The target is a Fur family transcriptional regulator from Serinicoccus.

Target sequence: MPTPEPAQVAPRGHVRAAVDLLRERGDRLTGPRRRVLEAMGALPGHPDVAEVHAAVQERGTTHLATTYRALEHLCAAGILTHVHLDHAPPRYHFSARVTGGGTEHVHAACRGCGAVLDLPATVLEPAHRHLAERGYVPHLGHTALSVTCPDCVGD

Starting binder: PTPAEILERYVRAARPQMGPAEYAEFARFVRENVPEVYRLFMPGDDEDFTDAEQARYMILYFRDQRAARGRAQ

The two are predicted to dock like this:
């Protein structure tokens, strides 16, 4: 049964891929999980919980705890992941598994304005080598660099 | 029960999920913001959260609010 399309913009293939991955894993696609995925497909950039929740509420009444629970489950399932700034709420995005994973990225997040820059994962290769020599296994999908962007530099 | 009494139940459920200094901050946050927190975290008719689950998501909200305030400085 096809999902109704919004009047303005059709969801990108990421929402469909996320649903397919959940089904392949045997996870249930509950109403709250679907609404969060649709919100994620419609929002630009890397939204925080408040932005996701506001978008979810455009489609129906939902309590904040329900949005948190859905985000938590989708992250645990590997469908979403988040970028964590030192002094800001986490920001969410579709995982590489959903987007196709062609190029792994490291996120750099501005501590002043929250802007996110994607970097190729190879920029961390020396750090990974150093960690591997000591028996550590780094996880690129959970790595973010805290930076000051050009617009915030000089303040 | 009053909104404050309901939220206090969730505050108590949060205790084993946090260290003591952060718990004191969290409890103060909830008690100082009862109408807002109550509105956000009362489940709907078709939702069944345990007290521990409600406390968990209230903790996450508290941490997000604290982070947002730190950024505003």
């Amino acid at each position: 049964m096809p999902t109704p399309e919004p009047a303005q913009v059709a969801p990108r293939g990421h929402v469909r891929a996320a649903v397919d991955l959940l089904r392949e894993r045997g996870d249930r696609l509950t109403g709250p999980r679907r609404r969060v995925l649709e919100a994620m497909g419609a929002l630009p950039g890397h939204p925080d919980v408040a932005e996701v929740h506001a978008a979810v509420q455009e489609r129906g009444t939902t309590h904040l705890a329900t949005t948190y629970r859905a985000l938590e489950h989708l992250c645990a399932a590997g469908i979403l992941t988040h970028v964590h700034l030192d002094h800001a709420p986490p920001r969410y995005h579709f995982s590489a598994r959903v987007t196709g994973g062609g190029t792994e990225h490291v996120h750099a997040a501005c501590r002043g304005c929250g802007a996110v820059l994607d970097l190729p994962a190879t920029v961390l290769e020396p750090a990974h080598r150093h960690l591997a020599e000591r028996g550590y296994v780094p996880h690129l999908g959970h790595t973010a660099l805290s930076v000051t962007c050009p617009d915030c530099v000089g303040d | 029960p009053t909104p404050a009494e309901i939220l206090e139940r969730y505050v108590r459920a949060a205790r084993p999920q946090m260290g003591p200094a952060e718990y004191a901050e969290f409890a103060r946050f909830v008690r100082e913001n009862v109408p807002e927190v109550y509105r956000l975290f009362m489940p709907g008719d078709d939702e069944d959260f345990t007290d521990a689950e409600q406390a968990r998501y209230m903790i996450l909200y508290f941490r997000d609010q604290r982070a947002a305030r730190g950024r505003a400085q």

All structures are predicted, and each mutation's effect is inferred from the model's scoring of the interface, not measured.

Problem: What happens when P43S puts serine in the binder's loop?

Solution: The mutation is predicted to be tolerated, and the start remains the running best. P43 only grazes target H63, while S43 makes a backbone hydrogen bond to it. Binder E47 loses its contact with target T66, which may cancel any benefit.

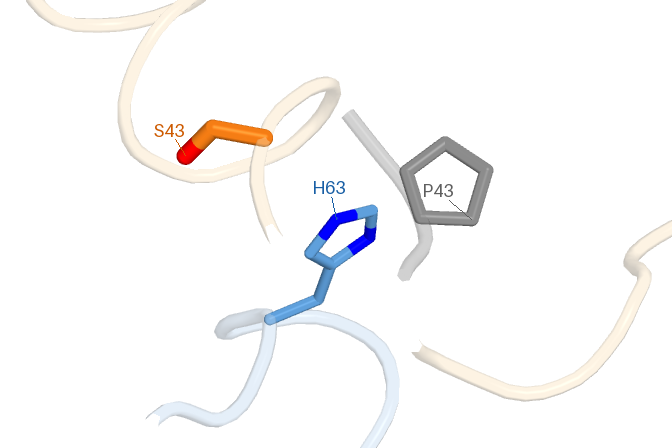
P43S beside target H63, with the old binder laid onto the new pose, the old side chain gray, the new one orange and target residues blue. Dashes in these pictures mark polar contacts in a single prediction; a bond that most other predictions lack is treated as absent in the text.

Problem: How does R71L, near the end of the binder's third helix, fare?

Solution: Predicted binding is stronger, and R71L enters the running best. Arginine rests against target A88, whereas leucine also reaches H87 and R111. Removing a positive charge near target R111 and offering a nonpolar surface probably helps, although binder E47 again leaves target T66.

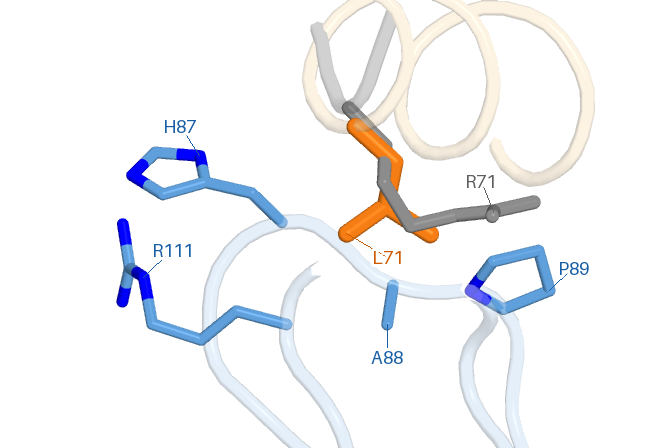
R71L with target H87, A88, P89 and R111.

Problem: What does Y57V do in the third helix?

Solution: It brings a large predicted loss. Y57 lies against target A65, Y68 and R69 and hydrogen bonds to E72. With valine, the binder cannot be placed reliably. A short side chain with no hydroxyl presumably fills neither role.

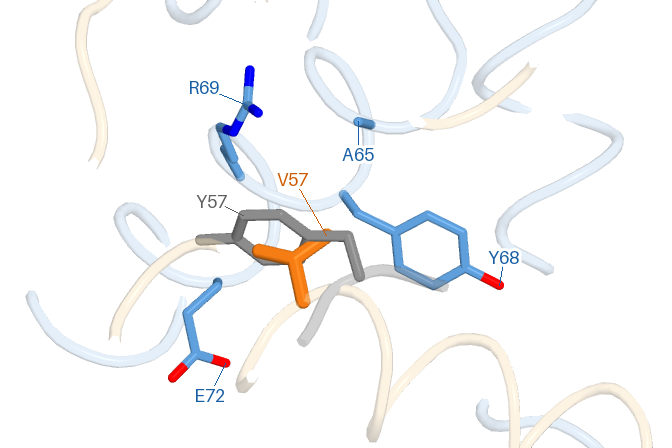
Y57V with target A65, Y68, R69 and E72.

Problem: F49Y adds a hydroxyl to a ring in the binder's loop. What follows?

Solution: The variant is far inferior by the score. F49 sits against target A65 and R69, and the tyrosine version gives no dependable complex. The site may lack room or a hydrogen bond partner for the hydroxyl.

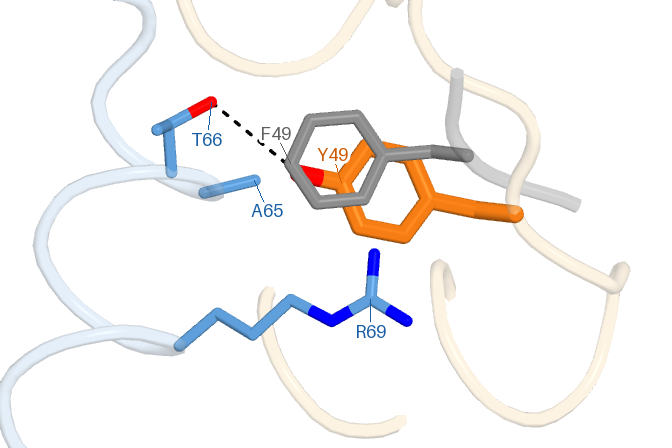
F49Y with target A65, T66 and R69.

Problem: How does the third helix respond to R56M?

Solution: This is predicted to be very damaging. R56 forms a salt bridge with target E72, and with methionine the binding arrangement becomes uncertain. Methionine is long but neutral, so the missing charge is the likely cause.

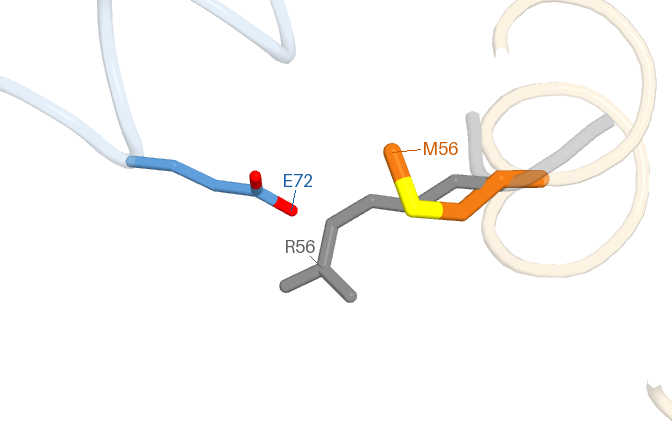
R56M with target E72.

Problem: What is the effect of G70R, late in the third helix?

Solution: Predicted binding is about the same, so glycine stays. G70 has no consistent contact with the target, and arginine merely brushes target H87. The position seems too peripheral for the added side chain to matter.

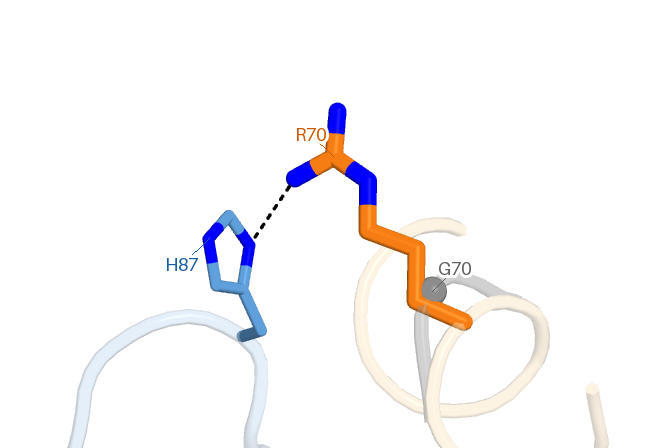
G70R with target H87.

Problem: A67S makes a small side chain on the third helix polar. What results?

Solution: It is predicted to weaken binding. Alanine nestles against target H87, A88 and P89, but serine keeps only A88. Binder L71 also loses target A88, and binder D48 loses its backbone hydrogen bond to target R69. A hydroxyl seems poorly suited to this close, largely nonpolar contact.

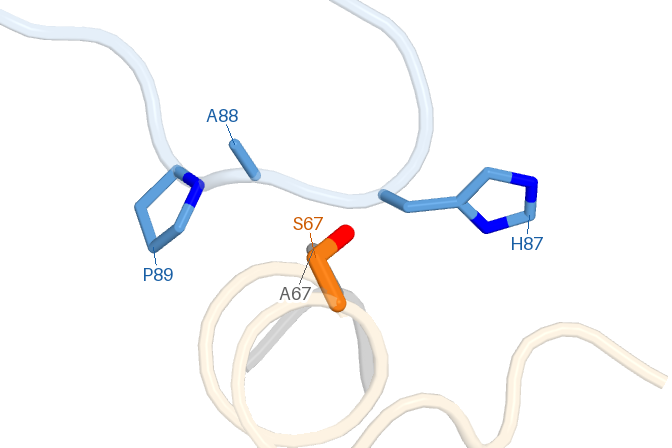
A67S with target H87, A88 and P89.

Problem: What happens when Y61F removes a hydroxyl from the third helix?

Solution: The two designs are about level by the score, and the running best keeps tyrosine. Either ring lies against target L64 and Y68, suggesting that the hydroxyl contributes little here.

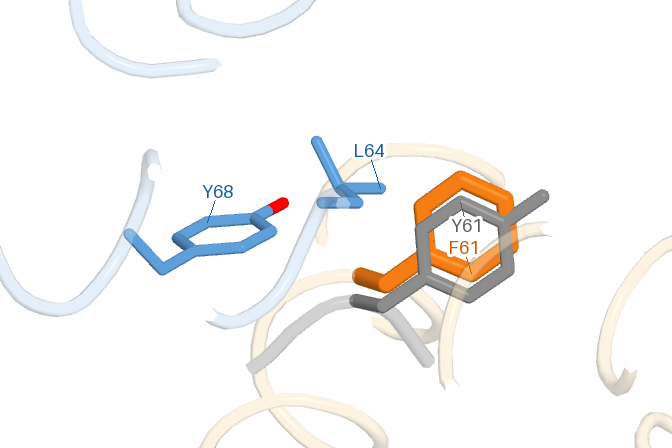
Y61F with target L64 and Y68.

Problem: How does D46G, in the binder's loop, compare?

Solution: There is no clear predicted change, and the mutation is not kept at this step. D46 skims target T62 and H63, while glycine makes no lasting contact, so there is apparently little to lose.

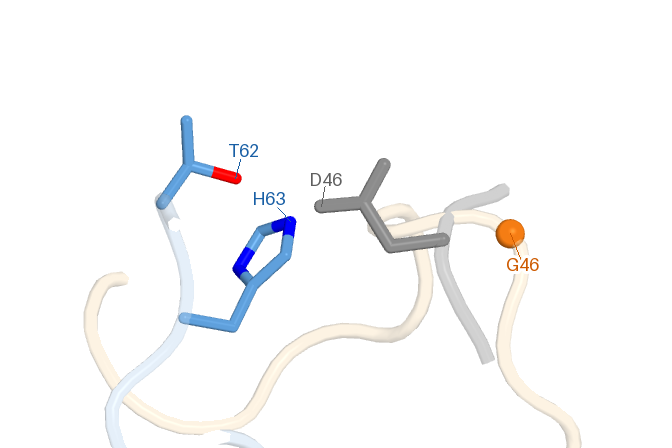
D46G with target T62 and H63.

Problem: What does Y61V do in the third helix?

Solution: Predicted binding is much weaker. Tyrosine covers target L64 and Y68, but the valine variant finds no trustworthy placement. Since phenylalanine is tolerated, the size and flat face of the ring are probably what count.

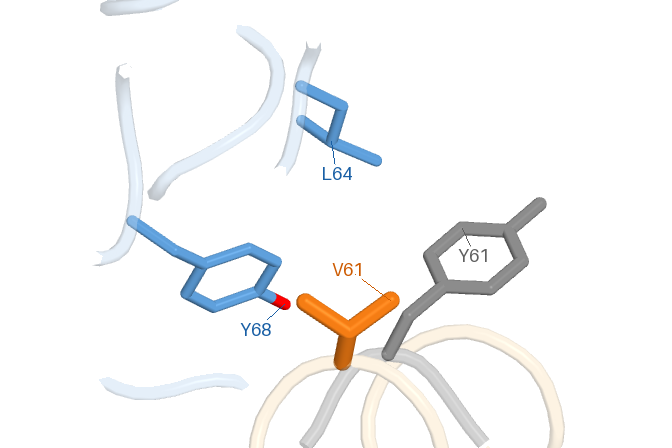
Y61V with target L64 and Y68.

Problem: P43E places an acid in the binder's loop. What is the outcome?

Solution: It is a predicted gain, and P43E joins R71L in the running best. Proline grazes target H63, and glutamate only lightly meets T61, T62 and H63. Around it, binder F41 and G44 gain backbone hydrogen bonds to target H63, and binder E47 regains target T66. Meanwhile binder M42 loses its hold on H63, and binder L71 leaves target A88. The benefit may come from a resettled loop or from the added charge.

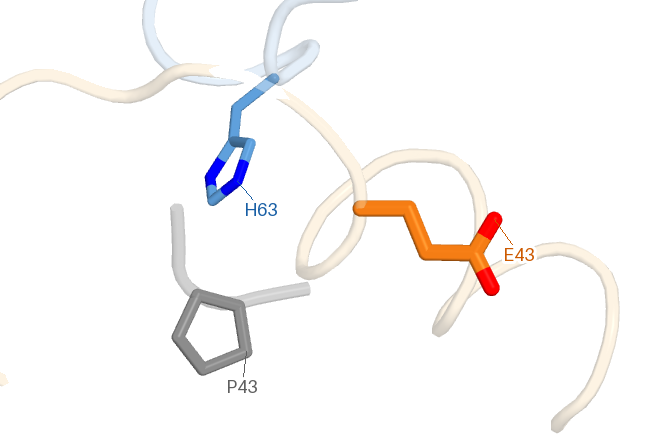
P43E beside target H63, with the old binder laid onto the new pose.

Problem: What if E43K reverses the charge at that loop position?

Solution: The predicted loss is large. Lysine makes the same light contacts with target T61, T62 and H63, and binder L71 even gains target A88 and R111, so the contacts do not explain it. Longer-range electrostatics might, since glutamate ranks above lysine and also above proline, which is level with neutral serine.

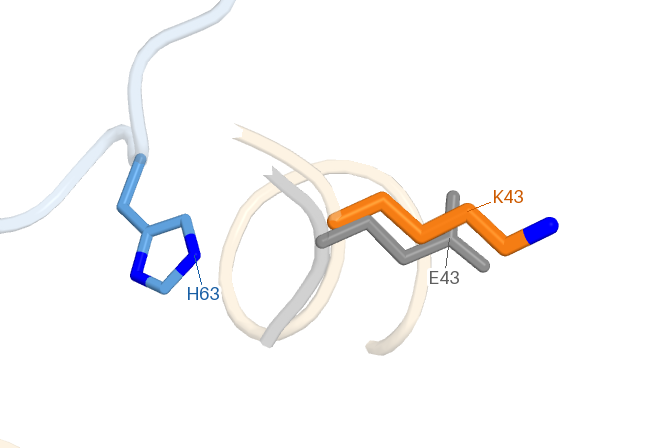
E43K with target H63.

Problem: How does L60V, midway along the third helix, fare?

Solution: It is predicted to weaken binding greatly. Both side chains touch target Y68, but binder Y61 loses a backbone hydrogen bond to that residue. Valine is shorter and less suited to a helix, so it may disturb the fit around the target's ring.

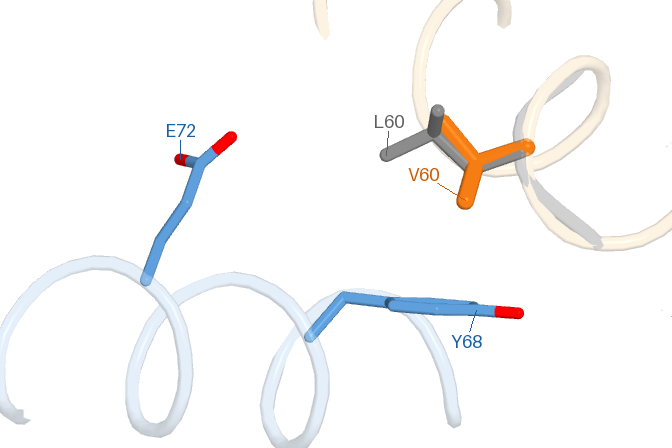
L60V with target Y68 and E72.

Problem: What follows when E47W brings a large ring into the loop?

Solution: The variant is inferior by the score. E47 rests on target T66 and forms a salt bridge with R69, whereas tryptophan lies against target H63 and hydrogen bonds to it. Binder F41 loses its backbone hydrogen bond to H63, and binder D48 trades its backbone hydrogen bond to R69 for a salt bridge. The new contacts apparently do not repay the old ones.

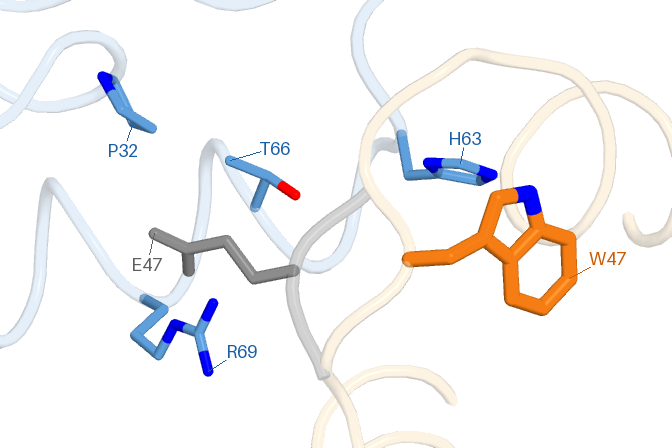
E47W with target P32, H63, T66 and R69.

Problem: What does D46G do in the loop that now carries E43?

Solution: It is predicted to be advantageous and enters the running best. Here D46 presses against target H63. Glycine only brushes H63 and T66, while binder M42 recovers its backbone hydrogen bond to H63. Glycine may let the loop settle, or ease repulsion among its acids now that E43 is present. The same mutation is neutral alongside P43, so its effect depends on its neighbors.

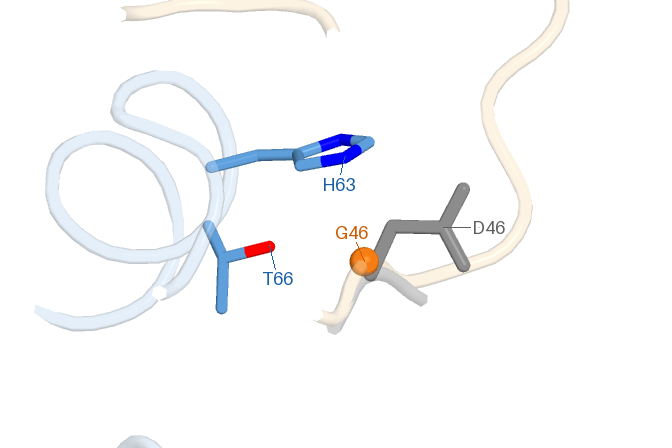
D46G with target H63 and T66.

Problem: How does Y57Q, on the third helix, compare?

Solution: Predicted binding is far weaker. Y57 spans target A65, Y68, R69 and E72 and hydrogen bonds to E72, while glutamine yields no reliable complex. Neither polar glutamine nor nonpolar valine substitutes, which suggests that the broad ring is needed.

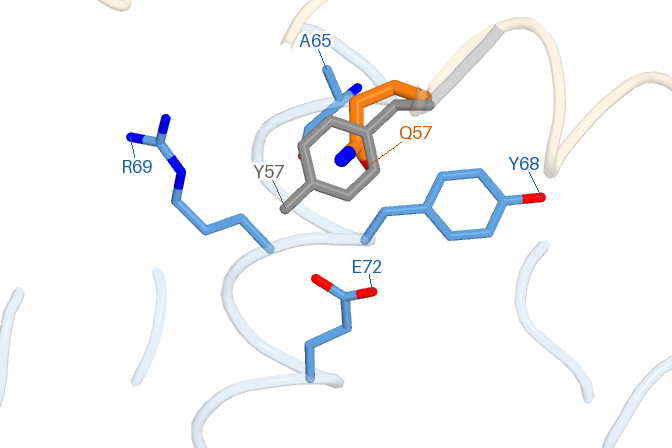
Y57Q with target A65, Y68, R69 and E72, the variant laid onto the earlier design's pose.

Problem: What is the effect of L40P in the binder's second helix?

Solution: It is predicted to be damaging. Proline keeps both leucine's contact with target L64 and the hydrogen bond between their backbones. However, binder D48 and Y61 lose backbone hydrogen bonds to target R69 and Y68, respectively. Proline may strain the helix and shift the wider interface.

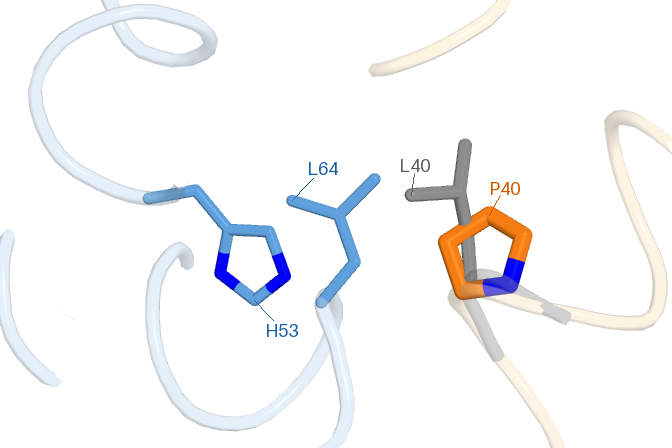
L40P with target H53 and L64.

Problem: What happens with R56K in the third helix?

Solution: Lysine is predicted to be tolerated, and the running best keeps arginine. Both form the salt bridge with target E72, and binder A67 loses target H87 at no evident cost. Set beside R56M, this points to positive charge as the requirement.

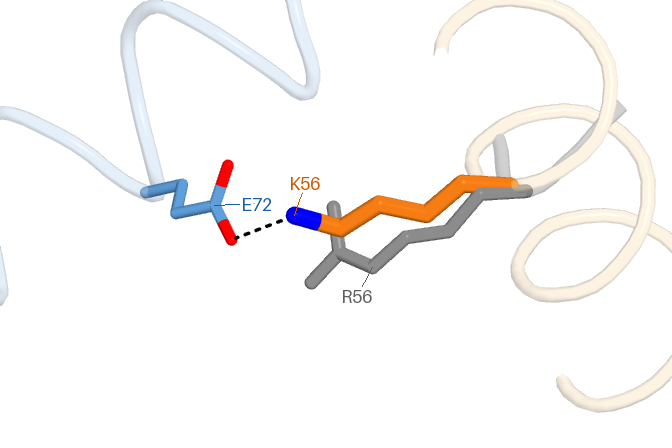
R56K with target E72.

The best design overall carries P43E, D46G and R71L, and is far superior to the start by the score.

Final binder: PTPAEILERYVRAARPQMGPAEYAEFARFVRENVPEVYRLFMEGDGEDFTDAEQARYMILYFRDQRAARGLAQ

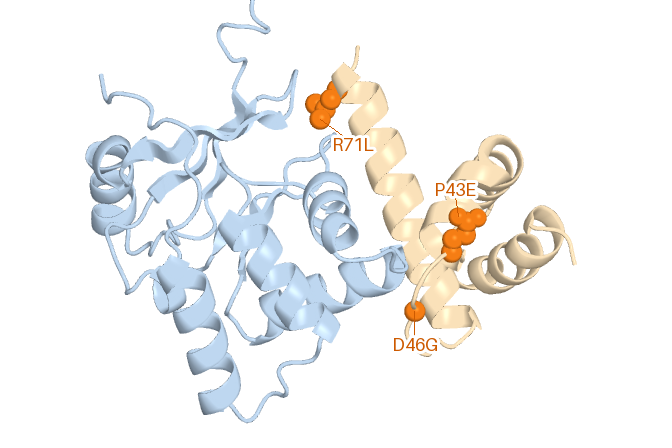
The whole final complex, with the target pale blue, the binder pale orange and the side chains that differ from the start as orange spheres.

The predictions favor a binder that covers the target's helical L64, A65, Y68 and R69 with large hydrophobic side chains: L40, F41, F49, Y57, L60 and either tyrosine or phenylalanine at 61. Complementary charges border this core, with arginine or lysine at binder position 56 facing target E72, and binder E47 and E53 facing target R69. In the binder's loop, glutamate at 43 together with glycine at 46 is favored, and the nearby backbone hydrogen bonds to target H63. Toward the binder's end, D64 hydrogen bonds to target Y68, while small, nonpolar A67 and hydrophobic L71 suit the target loop around A88.

The predictions disfavor smaller side chains at binder positions 57, 60 and 61, an added hydroxyl at 49 or 67, loss of the charge at 56, lysine at 43, tryptophan at 47 and proline at 40.